# Refining a minibinder against a YggU family protein

The starting design is a helical minibinder of 70 residues with no reliably predicted position on its target, a YggU family protein from the Parcubacteria group. All structures and binding effects described here are computed, not measured in a laboratory.

Target sequence: MYIKVEVLAGAKEESVEKTGCDSFVISVREKAEQNSANRRILELIRTEFGGRGVVVKIISGHHSPRKILSVEKPPPRRPAEEARKNPPEKRDLK

Starting sequence: GPREFFRRAIRDLRTVSHDDVMAVFHRYDPFMERLLSEGQFSPDEAEFARAAFDQFIDIFIRRERARQNQ

Structure prediction before any mutation:
């Protein structure tokens, strides 16, 4: 899933506010310095969506206050992951 | 001009087949980001460009949500 995030960097207080079904406004104390602010935003969104099993990436706006993130929750229906419990092609050897 | 570029990006993302949405997004998005960060826009052009990029992003999100719901 994809979300819009508007970032208020260098804020006095940290906050996460959902402003729509796929929109957030996030305040962080880190300045608009590249890595620390972006890293904190990813941590906050990961927590908002259920924790460390969640994968969050910046898709657009790495250097912009307006960002698009992809959020992938832990997968409930991934047949490929269930198939990994099998050796690749040696099922014939059972 | 940039107005025509943004309009084309939006049109392409709206009309492309479902399987190609991500490819079209990645084709346009880096260049749109560069124009927004490096472009020398008048205030009116800057407002247009920001609104156009926002629309482009909204289309991407809506199409990806529709895919996930099916």
């Amino acid at each position: 899933m994809y979300i819009k995030v508007e970032v208020l960097a260098g804020a006095k207080e940290e906050s996460v506010e959902k402003t729509g079904c796929d929109s957030f406004v996030i305040s962080v104390r880190e300045k608009a310095e590249q890595n620390s602010a972006n890293r904190r935003i990813l941590e906050l969104i990961r927590t908002e969506f259920g924790g460390r099993g969640v994968v969050v990436k910046i898709i657009s706006g790495h250097h912009s206050p307006r960002k698009i993130l992809s959020v992938e929750k832990p997968p409930p229906r991934r047949p490929a992951e269930e198939a990994r419990k099998n050796p690749p092609e040696k099922r014939d050897l059972k | 001009g940039p107005r025509e570029f943004f309009r084309r990006a939006i049109r392409d993302l709206r009309t492309v087949s479902h399987d190609d949405v991500m490819a079209v997004f990645h084709r346009y998005d880096p260049f749109m980001e560069r124009l927004l960060s490096e472009g020398q826009f008048s205030p009116d052009e800057a407002e247009f460009a920001r609104a156009a990029f926002d629309q482009f992003i909204d289309i991407f999100i809506r199409r990806e949500r529709a895919r996930q719901n099916q």

Each design is made from, and compared with, the best so far, called the incumbent. Target residues are always labelled as such; all others belong to the binder.

## Design 1

Here tryptophan in place of Phe53 is examined, at a helix 3 position with no established contacts. Predicted binding is essentially unaffected. The larger ring leaves the binder's placement uncertain, and the starting design stays.

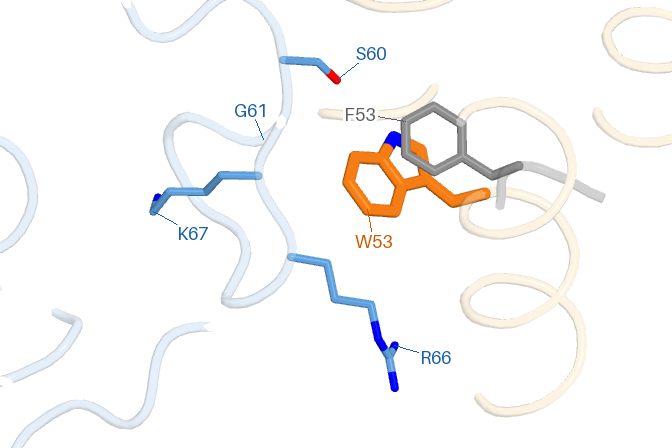
Tryptophan (orange) in place of Phe53 (gray), with target Ser60, Gly61, Arg66 and Lys67 (blue). These views use one predicted model apiece and draw its polar contacts as dashes; the text follows the consensus of the predictions, so the two can differ.

## Design 2

Leucine stands in place of Phe60, another helix 3 residue without a defined partner. This variant is about the same as the incumbent in modelled binding. Leu60 only grazes target Ile59, apparently too little to matter, and is not kept.

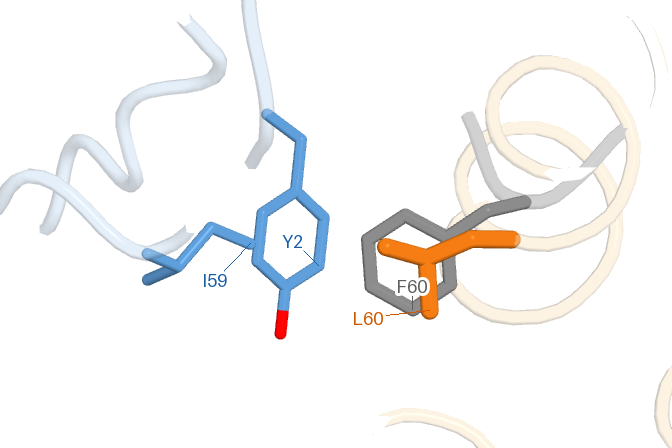
Leucine in place of Phe60, with target Tyr2 and Ile59.

## Design 3

Tyrosine in place of Phe53 and leucine in place of Asp54 alter neighbors with no settled contacts. Applied to the incumbent, the pair is predicted to disfavor binding. The placement remains unresolved, so contacts offer no explanation.

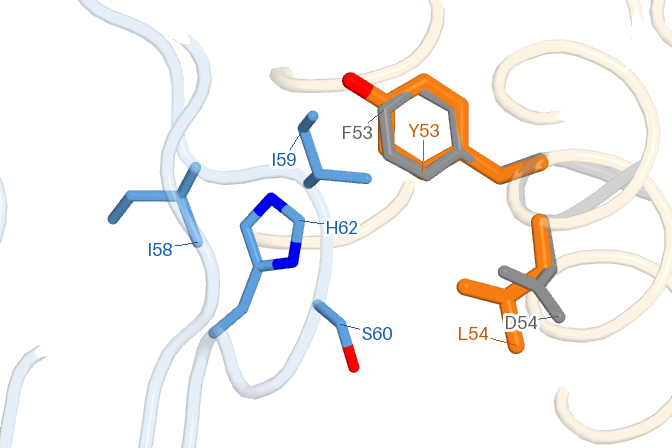
Tyrosine and leucine in place of Phe53 and Asp54, with target Ile58, Ile59, Ser60 and His62, the old binder overlaid on the new pose.

## Design 4

Leucine in place of Ile57 and valine in place of Ile61 are evaluated, again at helix 3 sites without clear partners. The computed call is favorable, and this design becomes the incumbent.

Leu57 rests against Arg66 and Ile68 on a target strand, while Val61 meets Asp22 in a target loop. Both substitutions preserve hydrophobic character, so a better fit in shape is a plausible cause, though neither can be credited alone.

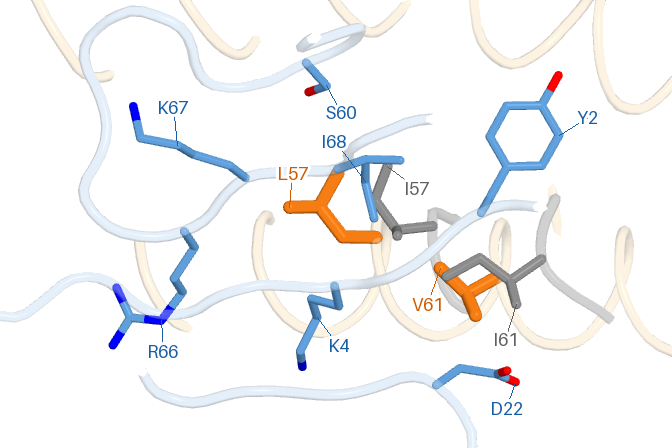
Leucine and valine in place of Ile57 and Ile61, with target residues including Asp22, Arg66 and Ile68.

## Design 5

Here methionine in place of Arg50 and glutamate in place of Asp58 are examined. Arg50 has no consistent partner, whereas Asp58 forms a salt bridge with target Lys4. Predicted binding is greatly diminished, and the binder loses its defined position. Glutamate keeps the charge but may be too long for the bridge; the methionine could also be responsible.

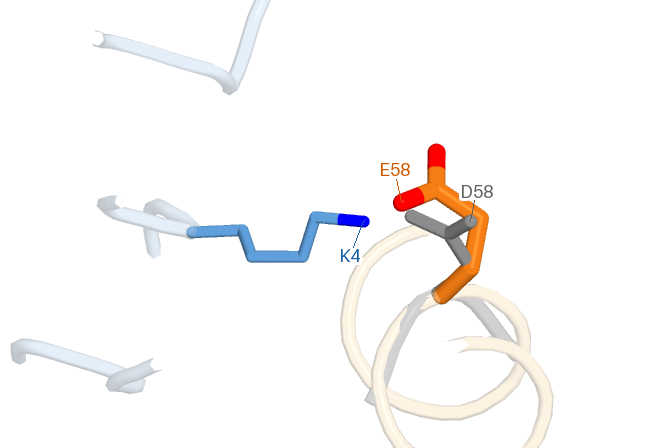
Glutamate in place of Asp58, overlaid on the earlier pose with target Lys4.

## Design 6

This design has methionine in place of Phe53, which brushes target Ser60, Ser64 and Arg66, and phenylalanine in place of Leu57, which lies on target Arg66 and Ile68. It is a weaker predicted binder than the incumbent.

Met53 finds no lasting contact, while Phe57 also reaches target Ser60 and Lys67. Asp58 stops packing against target Lys4, and Arg50 presses against the like-charged target Arg66. The broader ring may displace the helix, although the two effects are not separated.

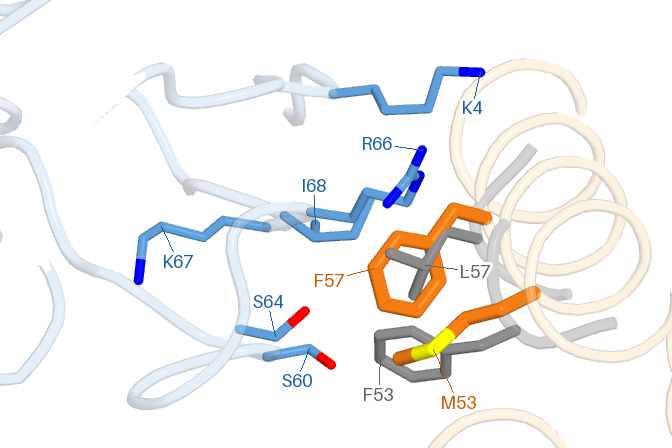
Methionine and phenylalanine in place of Phe53 and Leu57, with target residues including Lys4, Arg66 and Ile68.

## Design 7

Tyrosine goes in place of Phe60, which now lies against target Tyr2, Ile59 and Ile68, and aspartate in place of Val61, which touches target Asp22. Applied to the incumbent, they strongly disfavor modelled binding. No dependable pose remains. A hydroxyl in a hydrophobic patch and an acid beside another acid are both plausible costs.

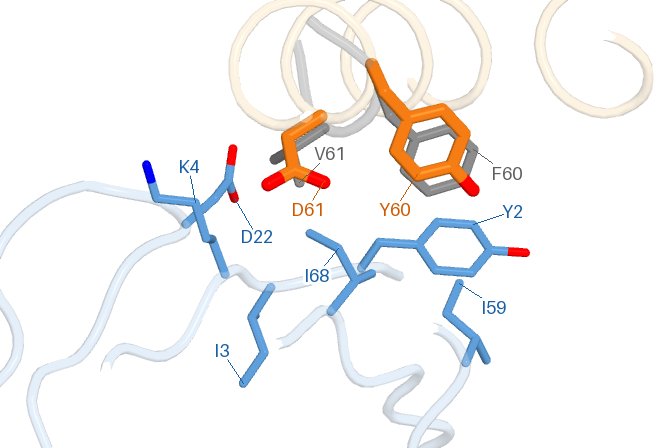
Tyrosine and aspartate in place of Phe60 and Val61, overlaid on the earlier pose with target residues including Tyr2, Asp22 and Ile68.

## Design 8

Tyrosine in place of Glu33 and proline in place of Arg65 are evaluated. Glu33, on helix 2, touches target Ser60 and hydrogen-bonds to the backbone of target Gly61 and His62. Arg65 contacts target Cys21 and forms a salt bridge with target Asp22. The computed call is strongly unfavorable, and the placement becomes uncertain. Losing either set of polar contacts could matter, and proline may also disrupt helix 3.

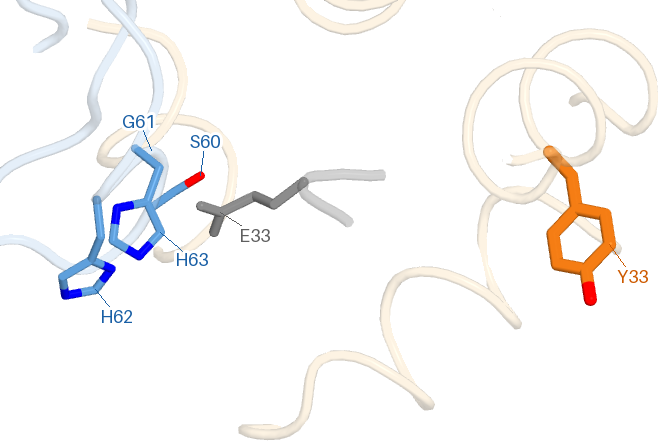
Tyrosine in place of Glu33, overlaid on the earlier pose with target Ser60 through His63.

## Design 9

Here tyrosine is examined in place of Glu64, which leans on target Tyr2. Predicted binding is sharply diminished, with no reliable arrangement of the complex. The ring may crowd target Tyr2, or the lost charge may matter.

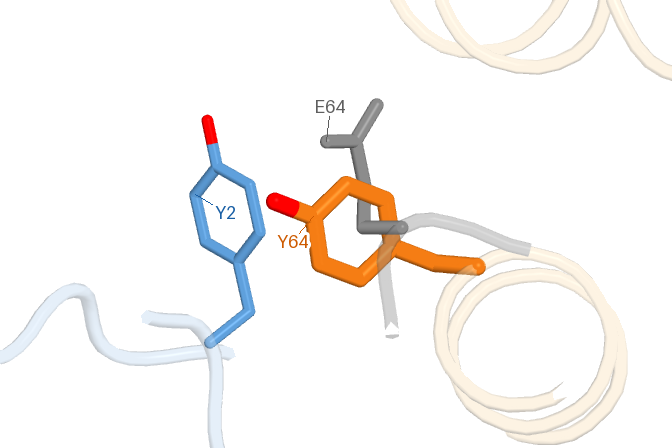
Tyrosine in place of Glu64, with target Tyr2.

## Design 10

Glutamate stands in place of Arg65, the partner of target Cys21 and Asp22. This variant is a much weaker predicted binder than the incumbent and has no settled position. Reversing the charge probably turns attraction to target Asp22 into repulsion.

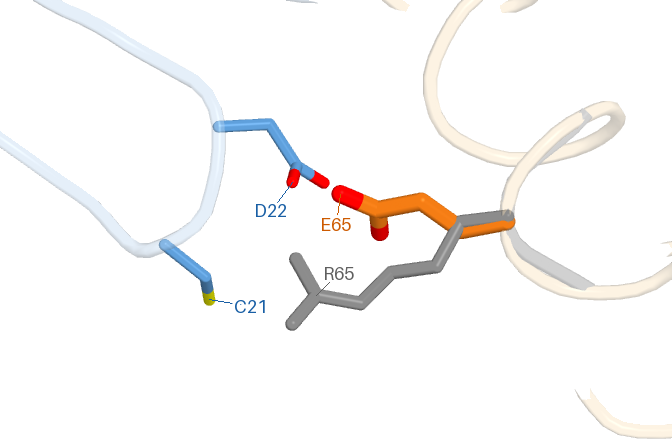
Glutamate in place of Arg65, overlaid on the earlier pose with target Cys21 and Asp22.

## Design 11

Glutamate goes in place of both Phe60, which covers target Tyr2, Ile59 and Ile68, and Arg65, which pairs with target Asp22. Applied to the incumbent, the combination strongly disfavors predicted binding and leaves the pose undefined. Burying a charge at position 60 is probably costly, but design 10 shows that Glu65 alone suffices for a large loss.

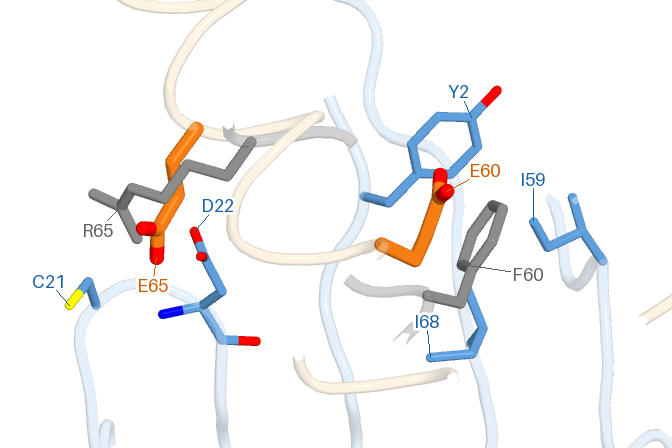
Glutamate in place of Phe60 and Arg65, overlaid on the earlier pose with target Tyr2, Cys21, Asp22, Ile59 and Ile68.

## Design 12

Glutamine is evaluated in place of Phe53, which only skims target Ser60, Ser64 and Arg66. The computed call is strongly favorable, making this the incumbent.

Gln53 settles against target Arg66. A flexible, neutral amide probably suits this polar patch better than a hydrophobic ring that makes little contact.

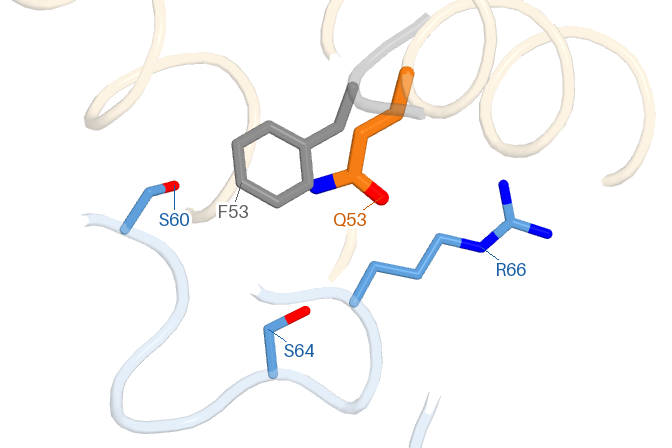
Glutamine in place of Phe53, with target Ser60, Ser64 and Arg66.

## Design 13

Here arginine in place of His26 and alanine in place of Asp29 are examined, both on helix 2. His26 grazes target Ile59, and Asp29 hydrogen-bonds to target Ser60. Predicted binding is enhanced, and both substitutions are carried forward.

Each new residue touches the same partner only lightly, but Phe25 gains contact with target Ile68. Small, helix-favoring alanine may let helix 2 sit closer, outweighing the lost hydrogen bond, though arginine's share is unknown.

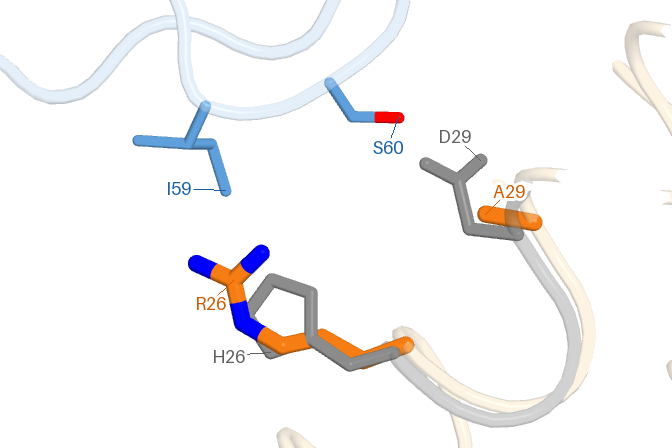
Arginine and alanine in place of His26 and Asp29, with target Ile59 and Ser60.

## Design 14

Aspartate stands in place of Arg50, near the like-charged target Arg66, and methionine in place of Leu57, now nestled among target Lys4, Arg66 and Ile68. The variant is a far weaker predicted binder than the incumbent.

Asp50 gains a salt bridge to target Arg66, which Asp54 also now touches, but Met57 lacks leucine's contact with target Lys4. Leucine's fit may be worth more than the added bridge, although the contacts do not fully explain so large a loss.

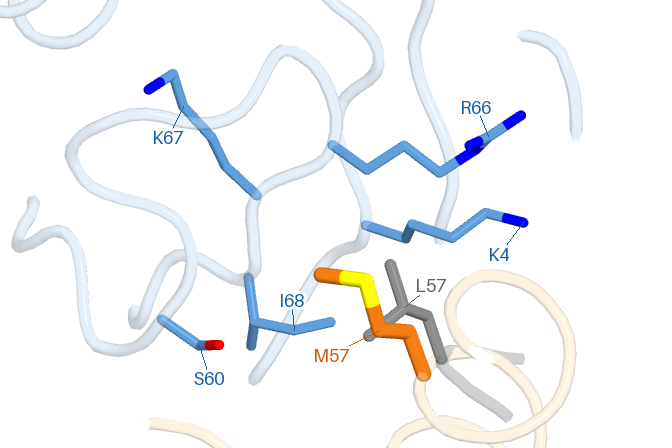
Methionine in place of Leu57, with target residues including Lys4, Arg66 and Ile68.

## Design 15

Asparagine in place of Met22 and leucine in place of Glu64 are evaluated; both original residues rest on target Tyr2. The computed call is strongly unfavorable, and the binder can no longer be placed reliably. Disturbed packing around that tyrosine is a likely cause, consistent with design 9.

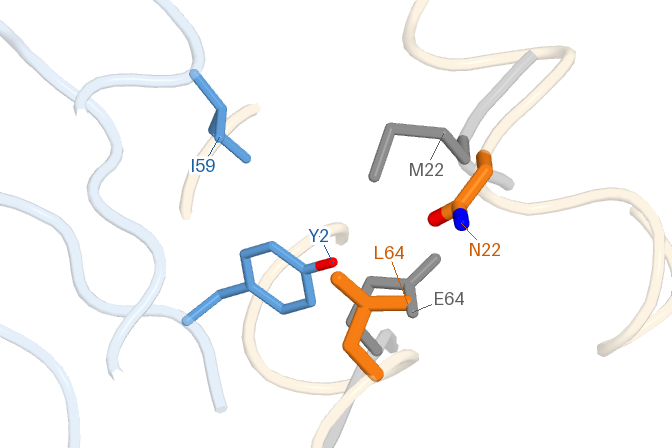
Asparagine and leucine in place of Met22 and Glu64, with target Tyr2 and Ile59.

## Design 16

Here tryptophan is examined in place of Gln53, which lies against target Arg66. Predicted binding is greatly diminished.

Trp53 hydrogen-bonds to the backbone of target Arg66, Leu57 reaches target Lys67, and Val61 reaches target Lys4, but Phe25 leaves target Ile68. The bulky ring may tilt the binder at the expense of helix 2. In design 1, tryptophan presumably had no established interface to disturb.

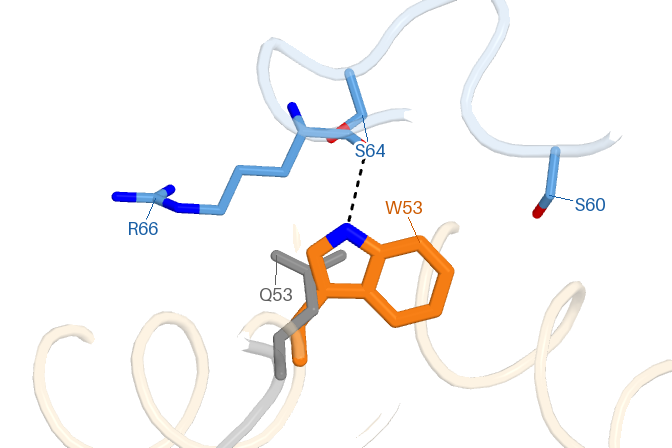
Tryptophan in place of Gln53, with target Ser60, Ser64 and Arg66.

## Design 17

Leucine goes in place of Arg26, which brushes target Ile59, and proline in place of Asp58, the salt-bridge partner of target Lys4. Applied to the incumbent, they strongly disfavor modelled binding, and no clear pose emerges. Proline is the likelier cause, since it removes the charge and tends to break helices, but it is not tested alone.

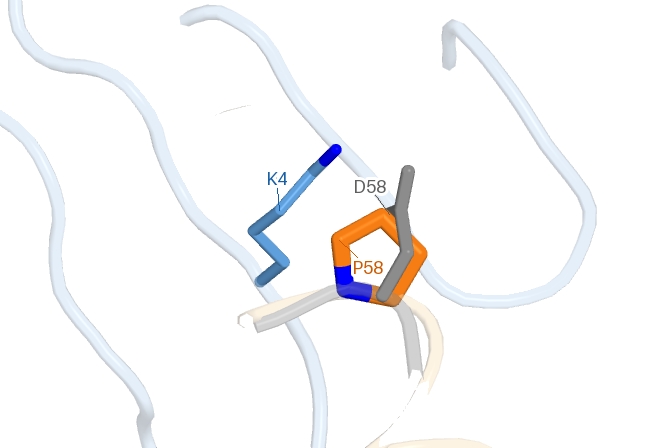
Proline in place of Asp58, overlaid on the earlier pose with target Lys4.

## Design 18

Serine in place of Glu33 and tyrosine in place of Asp54 are evaluated. In the incumbent, Glu33 touches target Ser64, and Asp54 forms a salt bridge with target Lys4. The computed call is strongly unfavorable.

Ser33 scarcely reaches target Gly61 and Ser64. Tyr54 lies against target Lys4 and hydrogen-bonds to it, while Asp58 loses its packing there. A neutral hydrogen bond may be a poor exchange for a charge pair, and shortening residue 33 may add to the cost.

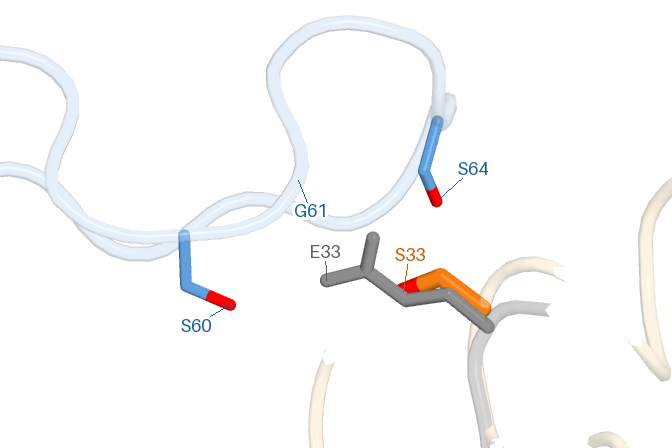
Serine in place of Glu33, with target Ser60, Gly61 and Ser64.

## What the target asks of a binder

The best overall is design 13, carrying Arg26, Ala29, Gln53, Leu57 and Val61. It has a confidently modelled interface and is predicted to bind far better than the start.

Final sequence: GPREFFRRAIRDLRTVSHDDVMAVFRRYAPFMERLLSEGQFSPDEAEFARAAQDQFLDIFVRRERARQNQ

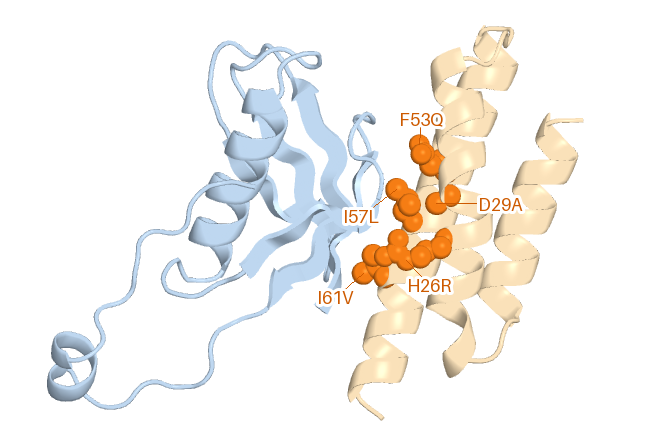
The final complex, with the target pale blue, the binder pale orange and side chains that differ from the start as orange spheres.

The predictions favor helix 3 lying against the target's strands, supported by Met22, Phe25 and Glu33 of helix 2. At the center they favor hydrophobic side chains of particular shapes: Leu57 on target Lys4, Arg66 and Ile68, Phe60 on target Tyr2, Ile59 and Ile68, and Val61 on target Tyr2, Ile3 and Asp22. Around these they favor polar partners: Asp54 and Asp58 for target Lys4, Arg65 for target Asp22, Gln53 beside target Arg66, and Glu64 against target Tyr2.

Single substitutions argue against a bulky aromatic at 53, tyrosine at 64 and an acid at 65. Paired substitutions suggest, less firmly, avoiding proline in helix 3, charges at 60 or 61, larger residues at 57, and replacement of either aspartate facing target Lys4. In these predictions, an added contact is seldom worth disturbing the packing already in place.